# Substitutions in a nanobody against a Stenotrophomonas DUF6984 protein

The target was a DUF6984 domain-containing protein from Stenotrophomonas, and the sequence used may be a single domain of it.

Target sequence: MSDESRLHDHECRRFLDPEEKGLVTVLIDKAGQLNLPTGWLDRVQVIPLDDGGMGSLRFLPLMKRERRMGRQAAEVCFVDDDGVGVIVTLNLDEDDFPFELDVWKTNFQPLVHGLKVP

Starting nanobody (VHH): QVQLVESGGSLVQPGGSLRLSCAASGRTSSIDIVGWFRQAPGKEREFVAAIDLSDGNTNYADSAKGRFTLSRDNTKNTVYLQMNSLKPDDTAVYYCAALTGDRPGLRAGYFDYWGQGTQVTVSS

In silico complex, binder last:
């Protein structure tokens, strides 16, 4: 079974919001050389991951398939509204398509207002 | 170079409590974060809770908040996960993991060392 078929039966698929799109755009640009379909950023669906409110996302594949995390493609940092650093990483699957947006706030607390474009 | 051993997994009824222990040995001074993950049959391993050993900050998955509490005993190199108000959905093998790298994150792939796991079963 693919990772997507093993997600919760109440999963909330959604498109990226504007702040998330901005952040993912920066990460894609830093990663370089990704072969993404035209318009992918506006069409991709995500599922929020249960990370205690830090905002990590799983990117869903266009076609259902079994996927595994591959490599880290890029990272950026920003400072949250409480002055704490946040590291955001774009991880790819083994076929070099976006797999996860990993969000790590360095004091482990939830983001105050959500993701920022650095 | 770090070894982790979990203990405390058991069969309990819904509403019950368990305390899991993660004992670390070897180069324990290199551990930055201890995390608990769990894996139910047929599902991927998921984050439960983590503690940053440098400052004591903790983070909990939303499914664990209010029910699970991390603590540690520095004299024993042991981290505990107190689990209260257990539900059948909490049934899983629980793994302790240690992160020693300089790129911290709560994804399982960032953790360098793993224990063997301890089974928690919640059923009536």
């Amino acid at each position: 079974m693919s990772d997507e078929s093993r997600l919760h039966d109440h999963e909330c698929r959604r498109f990226l919001d504007p702040e998330e799109k901005g952040l993912v755009t920066v990460l894609i640009d830093k990663a370089g050389q990704l072969n993404l379909p035209t318009g992918w950023l506006d069409r991709v669906q995500v599922i929020p991951l249960d990370d205690g409110g830090m905002g990590s996302l799983r990117f869903l594949p266009l076609m259902k398939r079994e996927r595994r995390m591959g490599r880290q493609a890029a990272e950026v940092c920003f400072v949250d509204d409480d002055g704490v650093g946040v590291i955001v990483t774009l991880n790819l699957d083994e076929d070099d398509f976006p797999f996860e947006l990993d969000v790590w706030k360095t004091n482990f607390q939830p983001l105050v207002h959500g993701l920022k474009v650095p | 170079q770090v070894q982790l051993v979990e203990s405390g997994g058991s069969l309990v009824q819904p509403g019950g409590s368990l305390r899991l222990s993660c004992a670390a040995s070897g180069r324990t001074s290199s551990i930055d974060i201890v995390g608990w993950f769990r894996q139910a049959p047929g599902k991927e391993r998921e984050f439960v809770a983590a503690i940053d050993l440098s400052d004591g900050n903790t983070n909990y998955a939303d499914s664990a908040k209010g029910r699970f509490t991390l603590s540690r005993d520095n004299t024993k190199n042991t981290v505990y996960l107190q689990m209260n108000s257990l539900k059948p959905d909490d049934t899983a093998v629980y793994y302790c993991a240690a992160l020693t790298g300089d790129r911290p994150g709560l994804r399982a792939g960032y953790f360098d060392y793993w224990g063997q796991g301890t089974q928690v079963t919640v059923s009536s």

The site spanned an acidic loop around target D50 and D51, strand residues including N91, E100, D102 and W104, and a loop bearing F108. All structures and binding effects were computed, and none was measured. Numbering is sequential along each chain, with no antibody scheme. Each candidate carried substitutions in the binder and was compared with the parent, the best design up to that point.

1. I33→V + L53→W + P104→R. In the binder, I33 of CDR1 lay against target F108, L53 of CDR2 had no steady contact, and P104 of CDR3 rested on target W104. The change was predicted to help binding, and this candidate became the parent. V33 touched both target aromatics, R104 kept the contact with W104, and W53 stayed clear. Framework K65 lost a hydrogen bond to the backbone of target G52. The smaller valine may have let the aromatics settle closer, but no substitution could be credited alone.

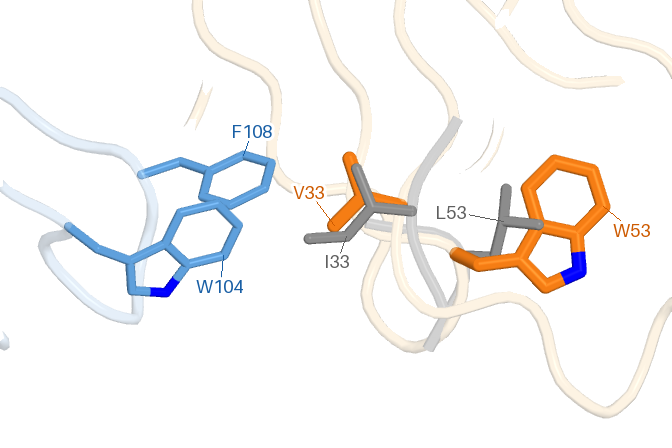
I33→V and L53→W with target W104 and F108, showing old side chains in gray, new ones in orange and target residues in blue. Only one of the repeated predictions is pictured each time, with dashes for its possible hydrogen bonds; a bond that most other predictions lack is treated as absent in the text.

2. G105→V + L106→F. In CDR3, G105 grazed target W104, and L106 packed against target M54 and W104. The computed verdict was a large loss. The model could not place the binder reliably, leaving the new contacts unknown. Both substitutions added bulk, which may have crowded the loop against the tryptophan.

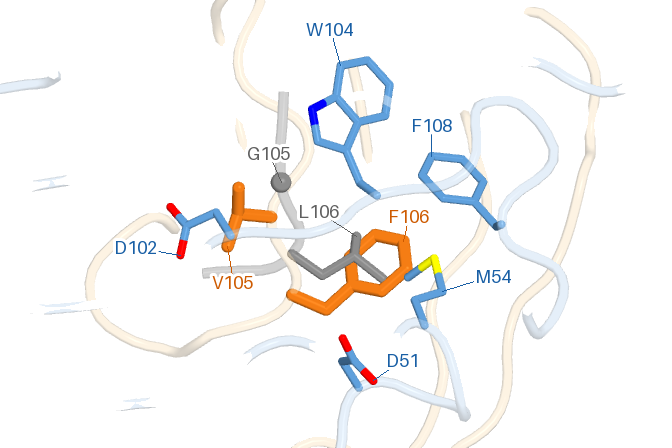
L106→F and G105→V with target D51, M54, D102, W104 and F108.

3. I51→L + N59→R + Y110→N. In CDR2, I51 brushed target F108, while N59 packed on it and hydrogen-bonded to its backbone. Y110 of CDR3 lay on target D102 and hydrogen-bonded to it and N91. The complex was predicted to be looser than the parent's, and its geometry was uncertain. Arginine was perhaps too long, and asparagine too short, to preserve those bonds.

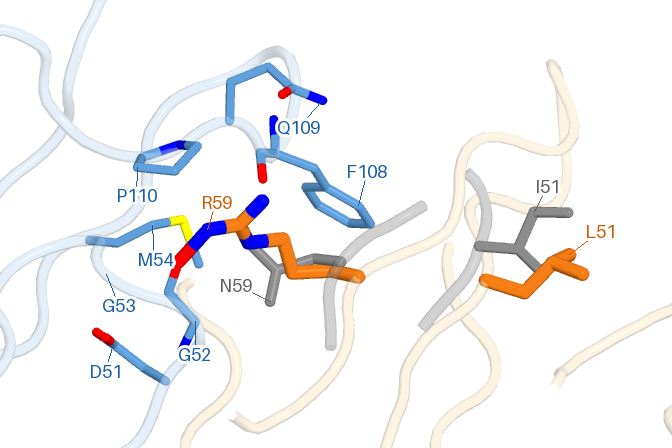
N59→R and I51→L with target D51, G52, G53, M54, F108, Q109 and P110.

4. V33→H + T58→A. V33 touched target W104 and F108, and T58 of CDR2 made a backbone hydrogen bond to target Q109. The pair was predicted to hurt binding badly, with no dependable pose. Alanine retains the backbone groups, so the larger, polar histidine beside the aromatics was the more obvious suspect, though it was not tested alone.

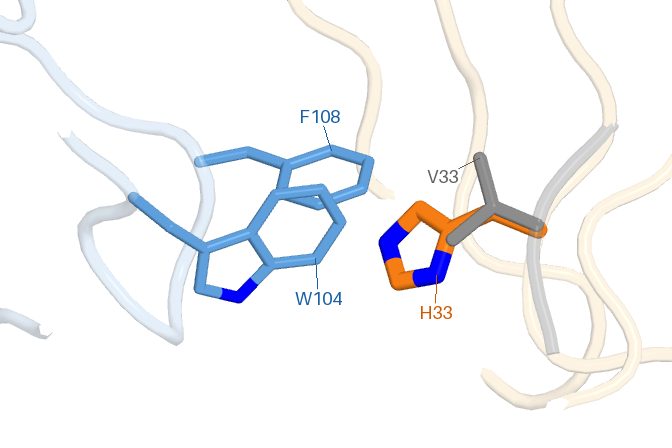
V33→H, laid onto the parent's pose, with target W104 and F108.

5. N59→Y + L106→D. N59 held target F108 by packing and a bond to its backbone, and L106 covered target M54 and W104. The prediction was a heavy loss, with the binder's position unresolved. Aspartate would have put a charge on a nonpolar patch near several target acids, and tyrosine could hardly have copied the short amide's bond.

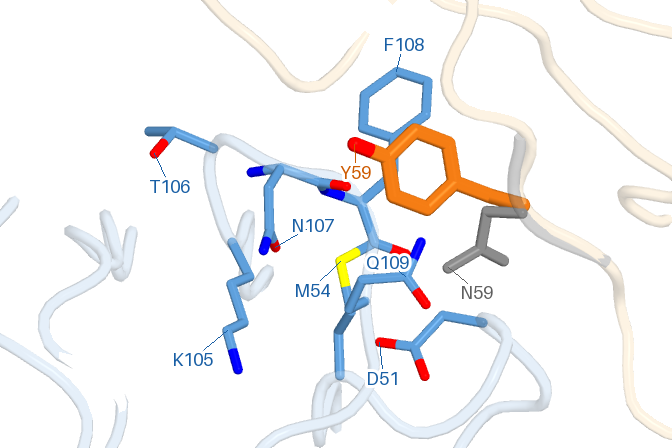
N59→Y, laid onto the parent's pose, with target D51, M54, K105, T106, N107, F108 and Q109.

6. A50→S. The methyl group of this CDR2 alanine packed against target F108. The modelled complex was far looser than the parent's and had no trustworthy arrangement. Serine adds only a hydroxyl, which suggested that this spot beside the phenyl ring could not accommodate a polar group lacking a partner.

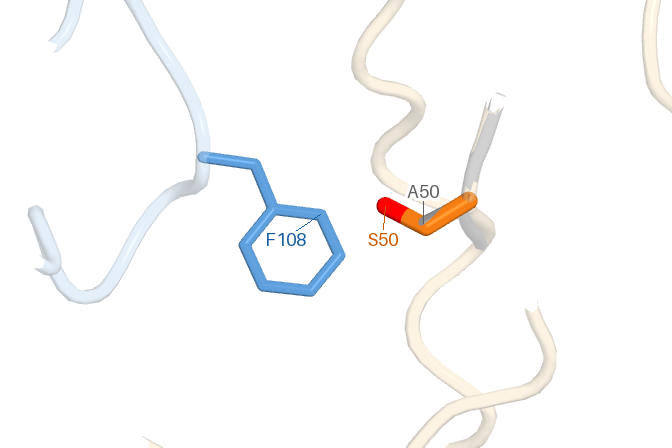
A50→S, laid onto the parent's pose, with target F108.

7. N59→D + Y110→G. N59 bonded to the backbone of target F108, and Y110 to target N91 and D102. The change was expected to weaken binding sharply, and no credible pose emerged. Aspartate keeps asparagine's shape but cannot donate its hydrogen bond, and would have brought negative charge toward target D51. Glycine removed the tyrosine side chain entirely, so either could have been responsible.

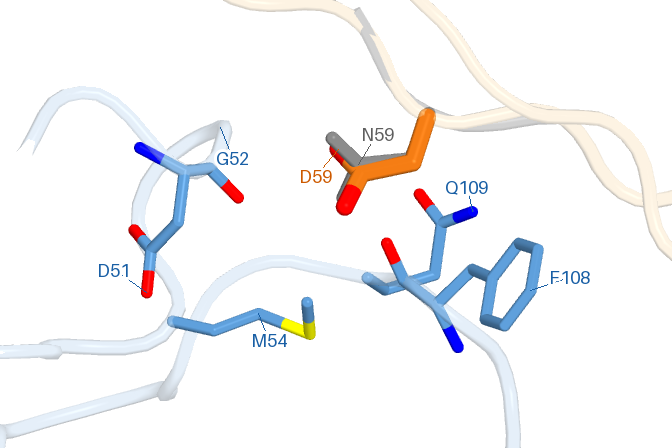
N59→D, laid onto the parent's pose, with target D51, G52, M54, F108 and Q109.

8. N57→R + R103→Y + G105→E. N57 of CDR2 skimmed target N107 and F108, R103 of CDR3 hydrogen-bonded to target N91, and G105 just reached target W104. The computed result was a large loss, without a reliable structure. Removing a positive charge from CDR3 and adding a negative one probably suited the acidic strand surface poorly, although the three effects could not be separated.

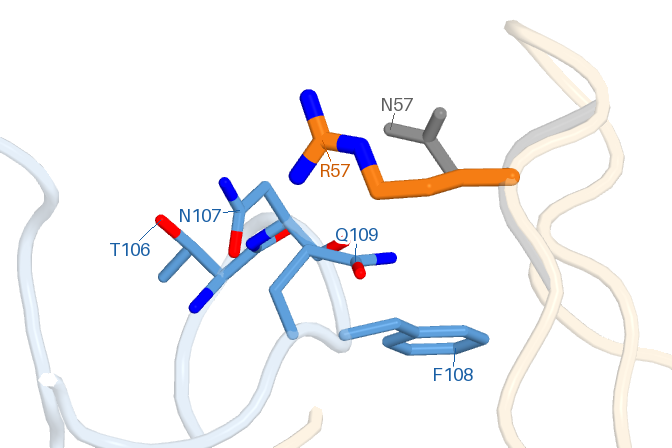
N57→R, laid onto the parent's pose, with target T106, N107, F108 and Q109.

9. Y110→F. The binder's tyrosine packed on target D102 and hydrogen-bonded to N91 and D102. The complex was predicted to be looser than the parent's, and its pose was doubtful. Phenylalanine keeps the ring and lacks only the hydroxyl, so those hydrogen bonds apparently mattered. The asparagine and glycine tried earlier could not have reached as far to make them.

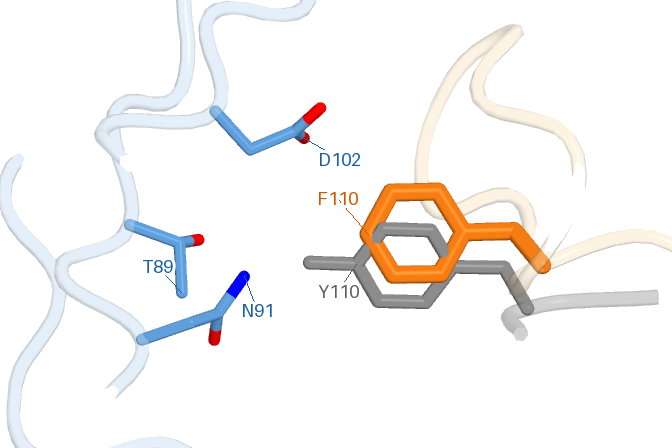
Y110→F with target T89, N91 and D102.

10. R104→S + L106→A + R107→V. In CDR3, R104 lay on target W104, and L106 on M54 and W104. R107 packed along target L49, E100 and D102 and formed a salt bridge with E100, despite the nearby positive charge of target R58. The change was predicted to hurt binding greatly, and the binder found no settled position. Shortening all three probably removed much of the loop's packing along with the salt bridge.

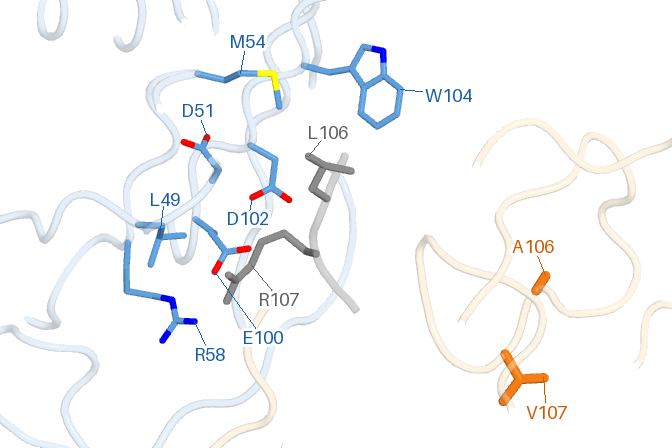
R107→V and L106→A, laid onto the parent's pose, with target L49, D51, M54, R58, E100, D102 and W104.

11. G105→L. This CDR3 glycine made only glancing contact with target W104. The modelled verdict was a large loss, with no firm placement. So light a contact did not explain the result. The loop may have needed glycine's backbone freedom or lacked room for a side chain, and either would also fit the valine and glutamate candidates.

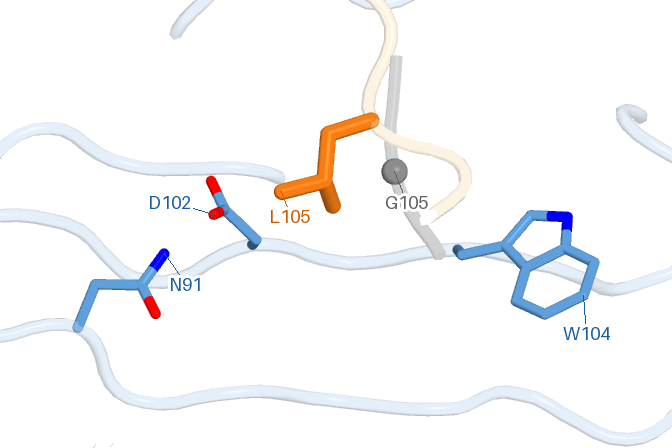
G105→L with target N91, D102 and W104.

12. N59→F + R107→H. N59 packed on and bonded to target F108, while R107 lay along target L49, E100 and D102 and paired with the charge of E100. The predicted complex was much looser than the parent's, and its structure was unclear. Phenylalanine has no side-chain hydrogen-bond donor, and histidine is shorter than arginine and mostly neutral, so both polar anchors were probably lost.

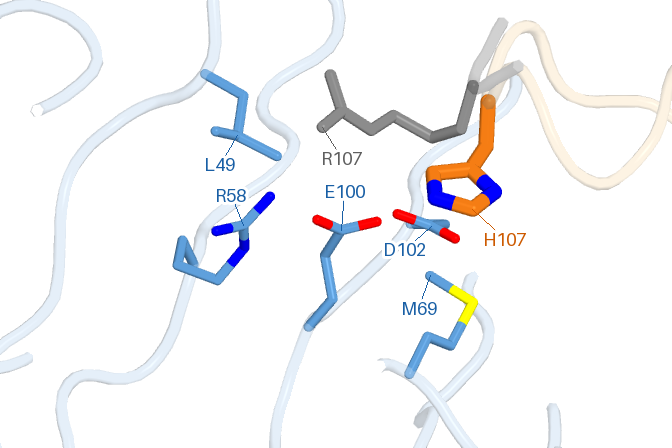
R107→H, laid onto the parent's pose, with target L49, R58, M69, E100 and D102.

13. V33→I + G105→L. V33 sat against target W104 and F108, and G105 lightly touched W104. The change, which restored the original isoleucine, was predicted to hurt binding. The drop was smaller than with G105→L alone, but neither candidate had a reliable pose, so this was weak evidence for isoleucine. Losing the glycine remained the likely cause.

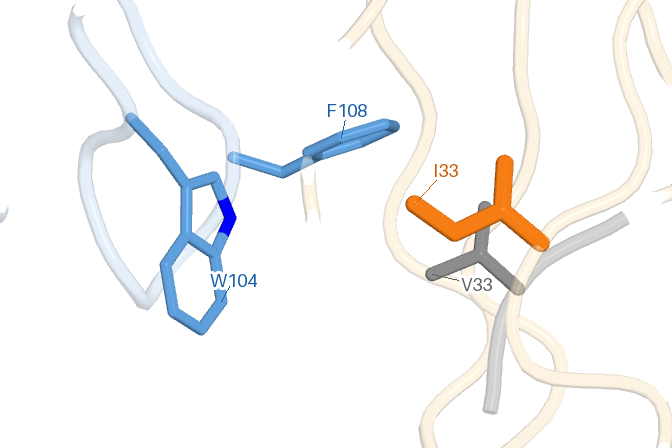
V33→I with target W104 and F108.

14. G109→Y. This CDR3 glycine had no lasting contact with the target. The computed verdict was a large gain, and the candidate became the parent. Y109 packed against target M69 and E100 and hydrogen-bonded to N91 and E100. Tyrosine appeared to fill unused space, with its ring covering the methionine and its hydroxyl suiting the polar strand residues. As the only substitution, it accounted for the gain.

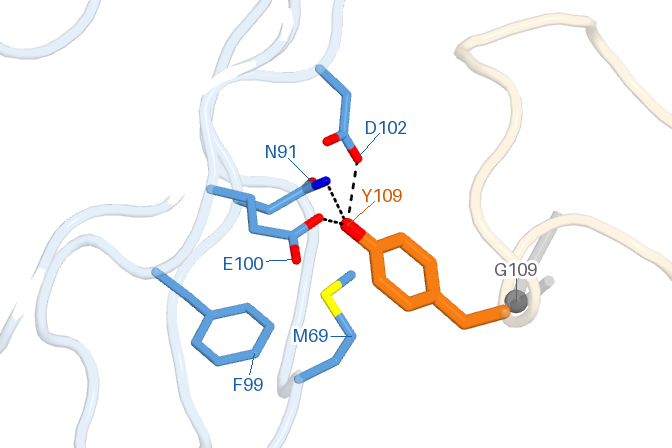
G109→Y with target M69, N91, F99, E100 and D102.

15. V33→S + R104→E + R107→F. In the new parent, V33 packed on target F108, R104 grazed target W104, and R107 lay on target L49 and formed a salt bridge with E100. The complex was predicted to be far looser, with no convincing pose. Two positive charges disappeared and a negative one arrived opposite an acidic surface, while serine offered F108 less nonpolar contact. Any of these could have contributed.

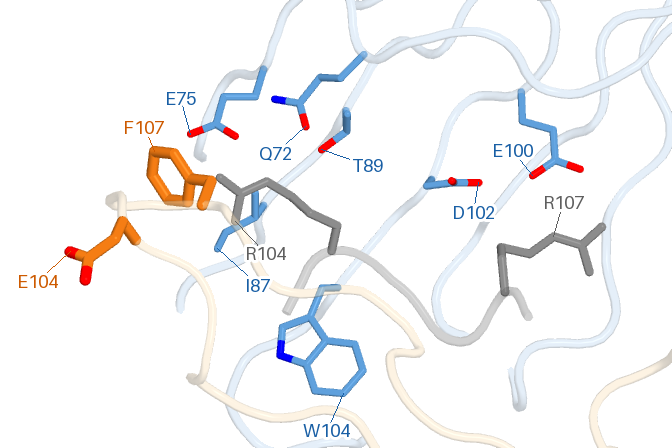
R107→F and R104→E, laid onto the parent's pose, with target Q72, E75, I87, T89, E100, D102 and W104.

16. D32→N + R103→K. D32 of CDR1 made no steady contact, and R103 of CDR3 rested on target W104. The change was predicted to help binding, and both substitutions were carried into the next parent. K103 packed against target W104 and F108 and hydrogen-bonded to the backbone of T106, while N32 remained out of contact. The slimmer lysine may have fitted the aromatics better, though removing a negative charge at 32 could also have helped.

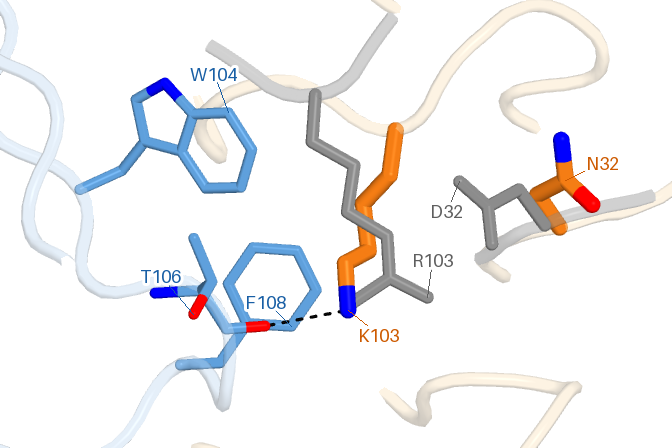
R103→K and D32→N with target W104, T106 and F108.

17. K103→R + R104→Y. K103 touched target W104 and F108 and bonded to the T106 backbone, while R104 only brushed target Q72, W104 and F108. The prediction was a loss, so the parent stood. R103 merely grazed target Q72, and Y104 packed on target I87 and W104. Binder A50 gained packing on target F108, and D62 on target D50, but T58 lost its hydrogen bond to target Q109, and S63 its bonds to D50. The new packing apparently did not repay the lost bonds and lysine contacts.

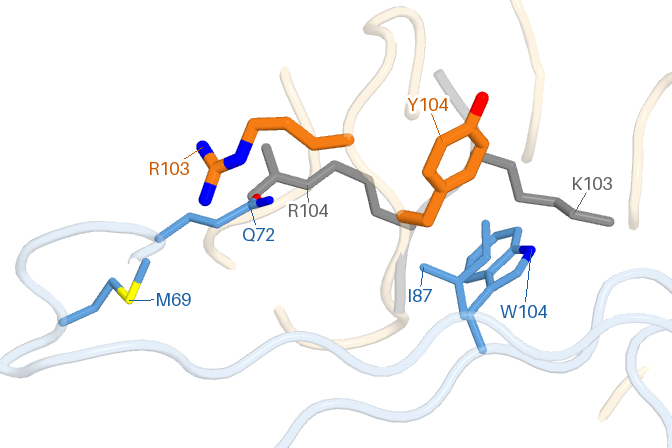
K103→R and R104→Y, with the parent laid onto the new pose, beside target M69, Q72, I87 and W104.

Candidate 16 was the best overall, carrying D32→N + I33→V + L53→W + R103→K + P104→R + G109→Y. It was predicted to bind far better than the starting nanobody, and its interface was modelled with confidence.

Final sequence: QVQLVESGGSLVQPGGSLRLSCAASGRTSSINVVGWFRQAPGKEREFVAAIDWSDGNTNYADSAKGRFTLSRDNTKNTVYLQMNSLKPDDTAVYYCAALTGDKRGLRAYYFDYWGQGTQVTVSS

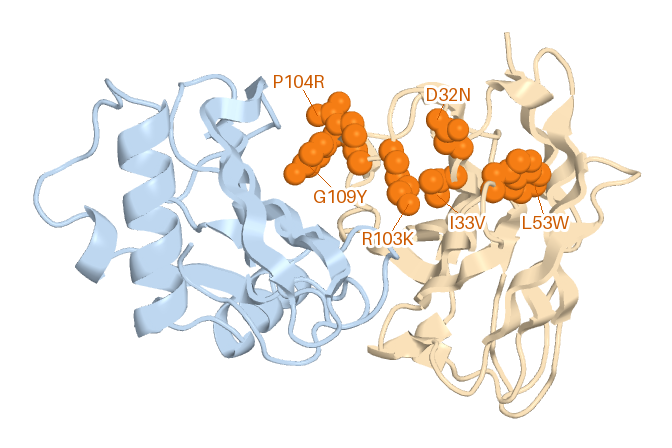
The final complex, with the target in pale blue, the binder in pale orange and side chains that differ from the start as orange spheres.

The predictions favored close packing around target F108, with compact nonpolar residues at binder 33 and 50, leucine at 106 reaching target M54, and asparagine at 59 bonding to the F108 backbone. Lysine at 103 linked target W104, F108 and T106. Most of these preferences came from combined substitutions and were therefore tentative.

On the strands, the predictions favored long side chains with polar tips: tyrosines at binder 109 and 110 for target N91, E100 and D102, each supported by a single substitution, and arginine at 107 for E100. Framework contacts were never varied, but included binder E44 with target R58, F47 with D51, S63 with D50 and K65 with G52. The changes to avoid, by these predictions, were a side chain at binder 105, a hydroxyl at 50, loss of the hydroxyl at 110 and, less certainly, replacing N59 or R107 or adding acidic residues to CDR3.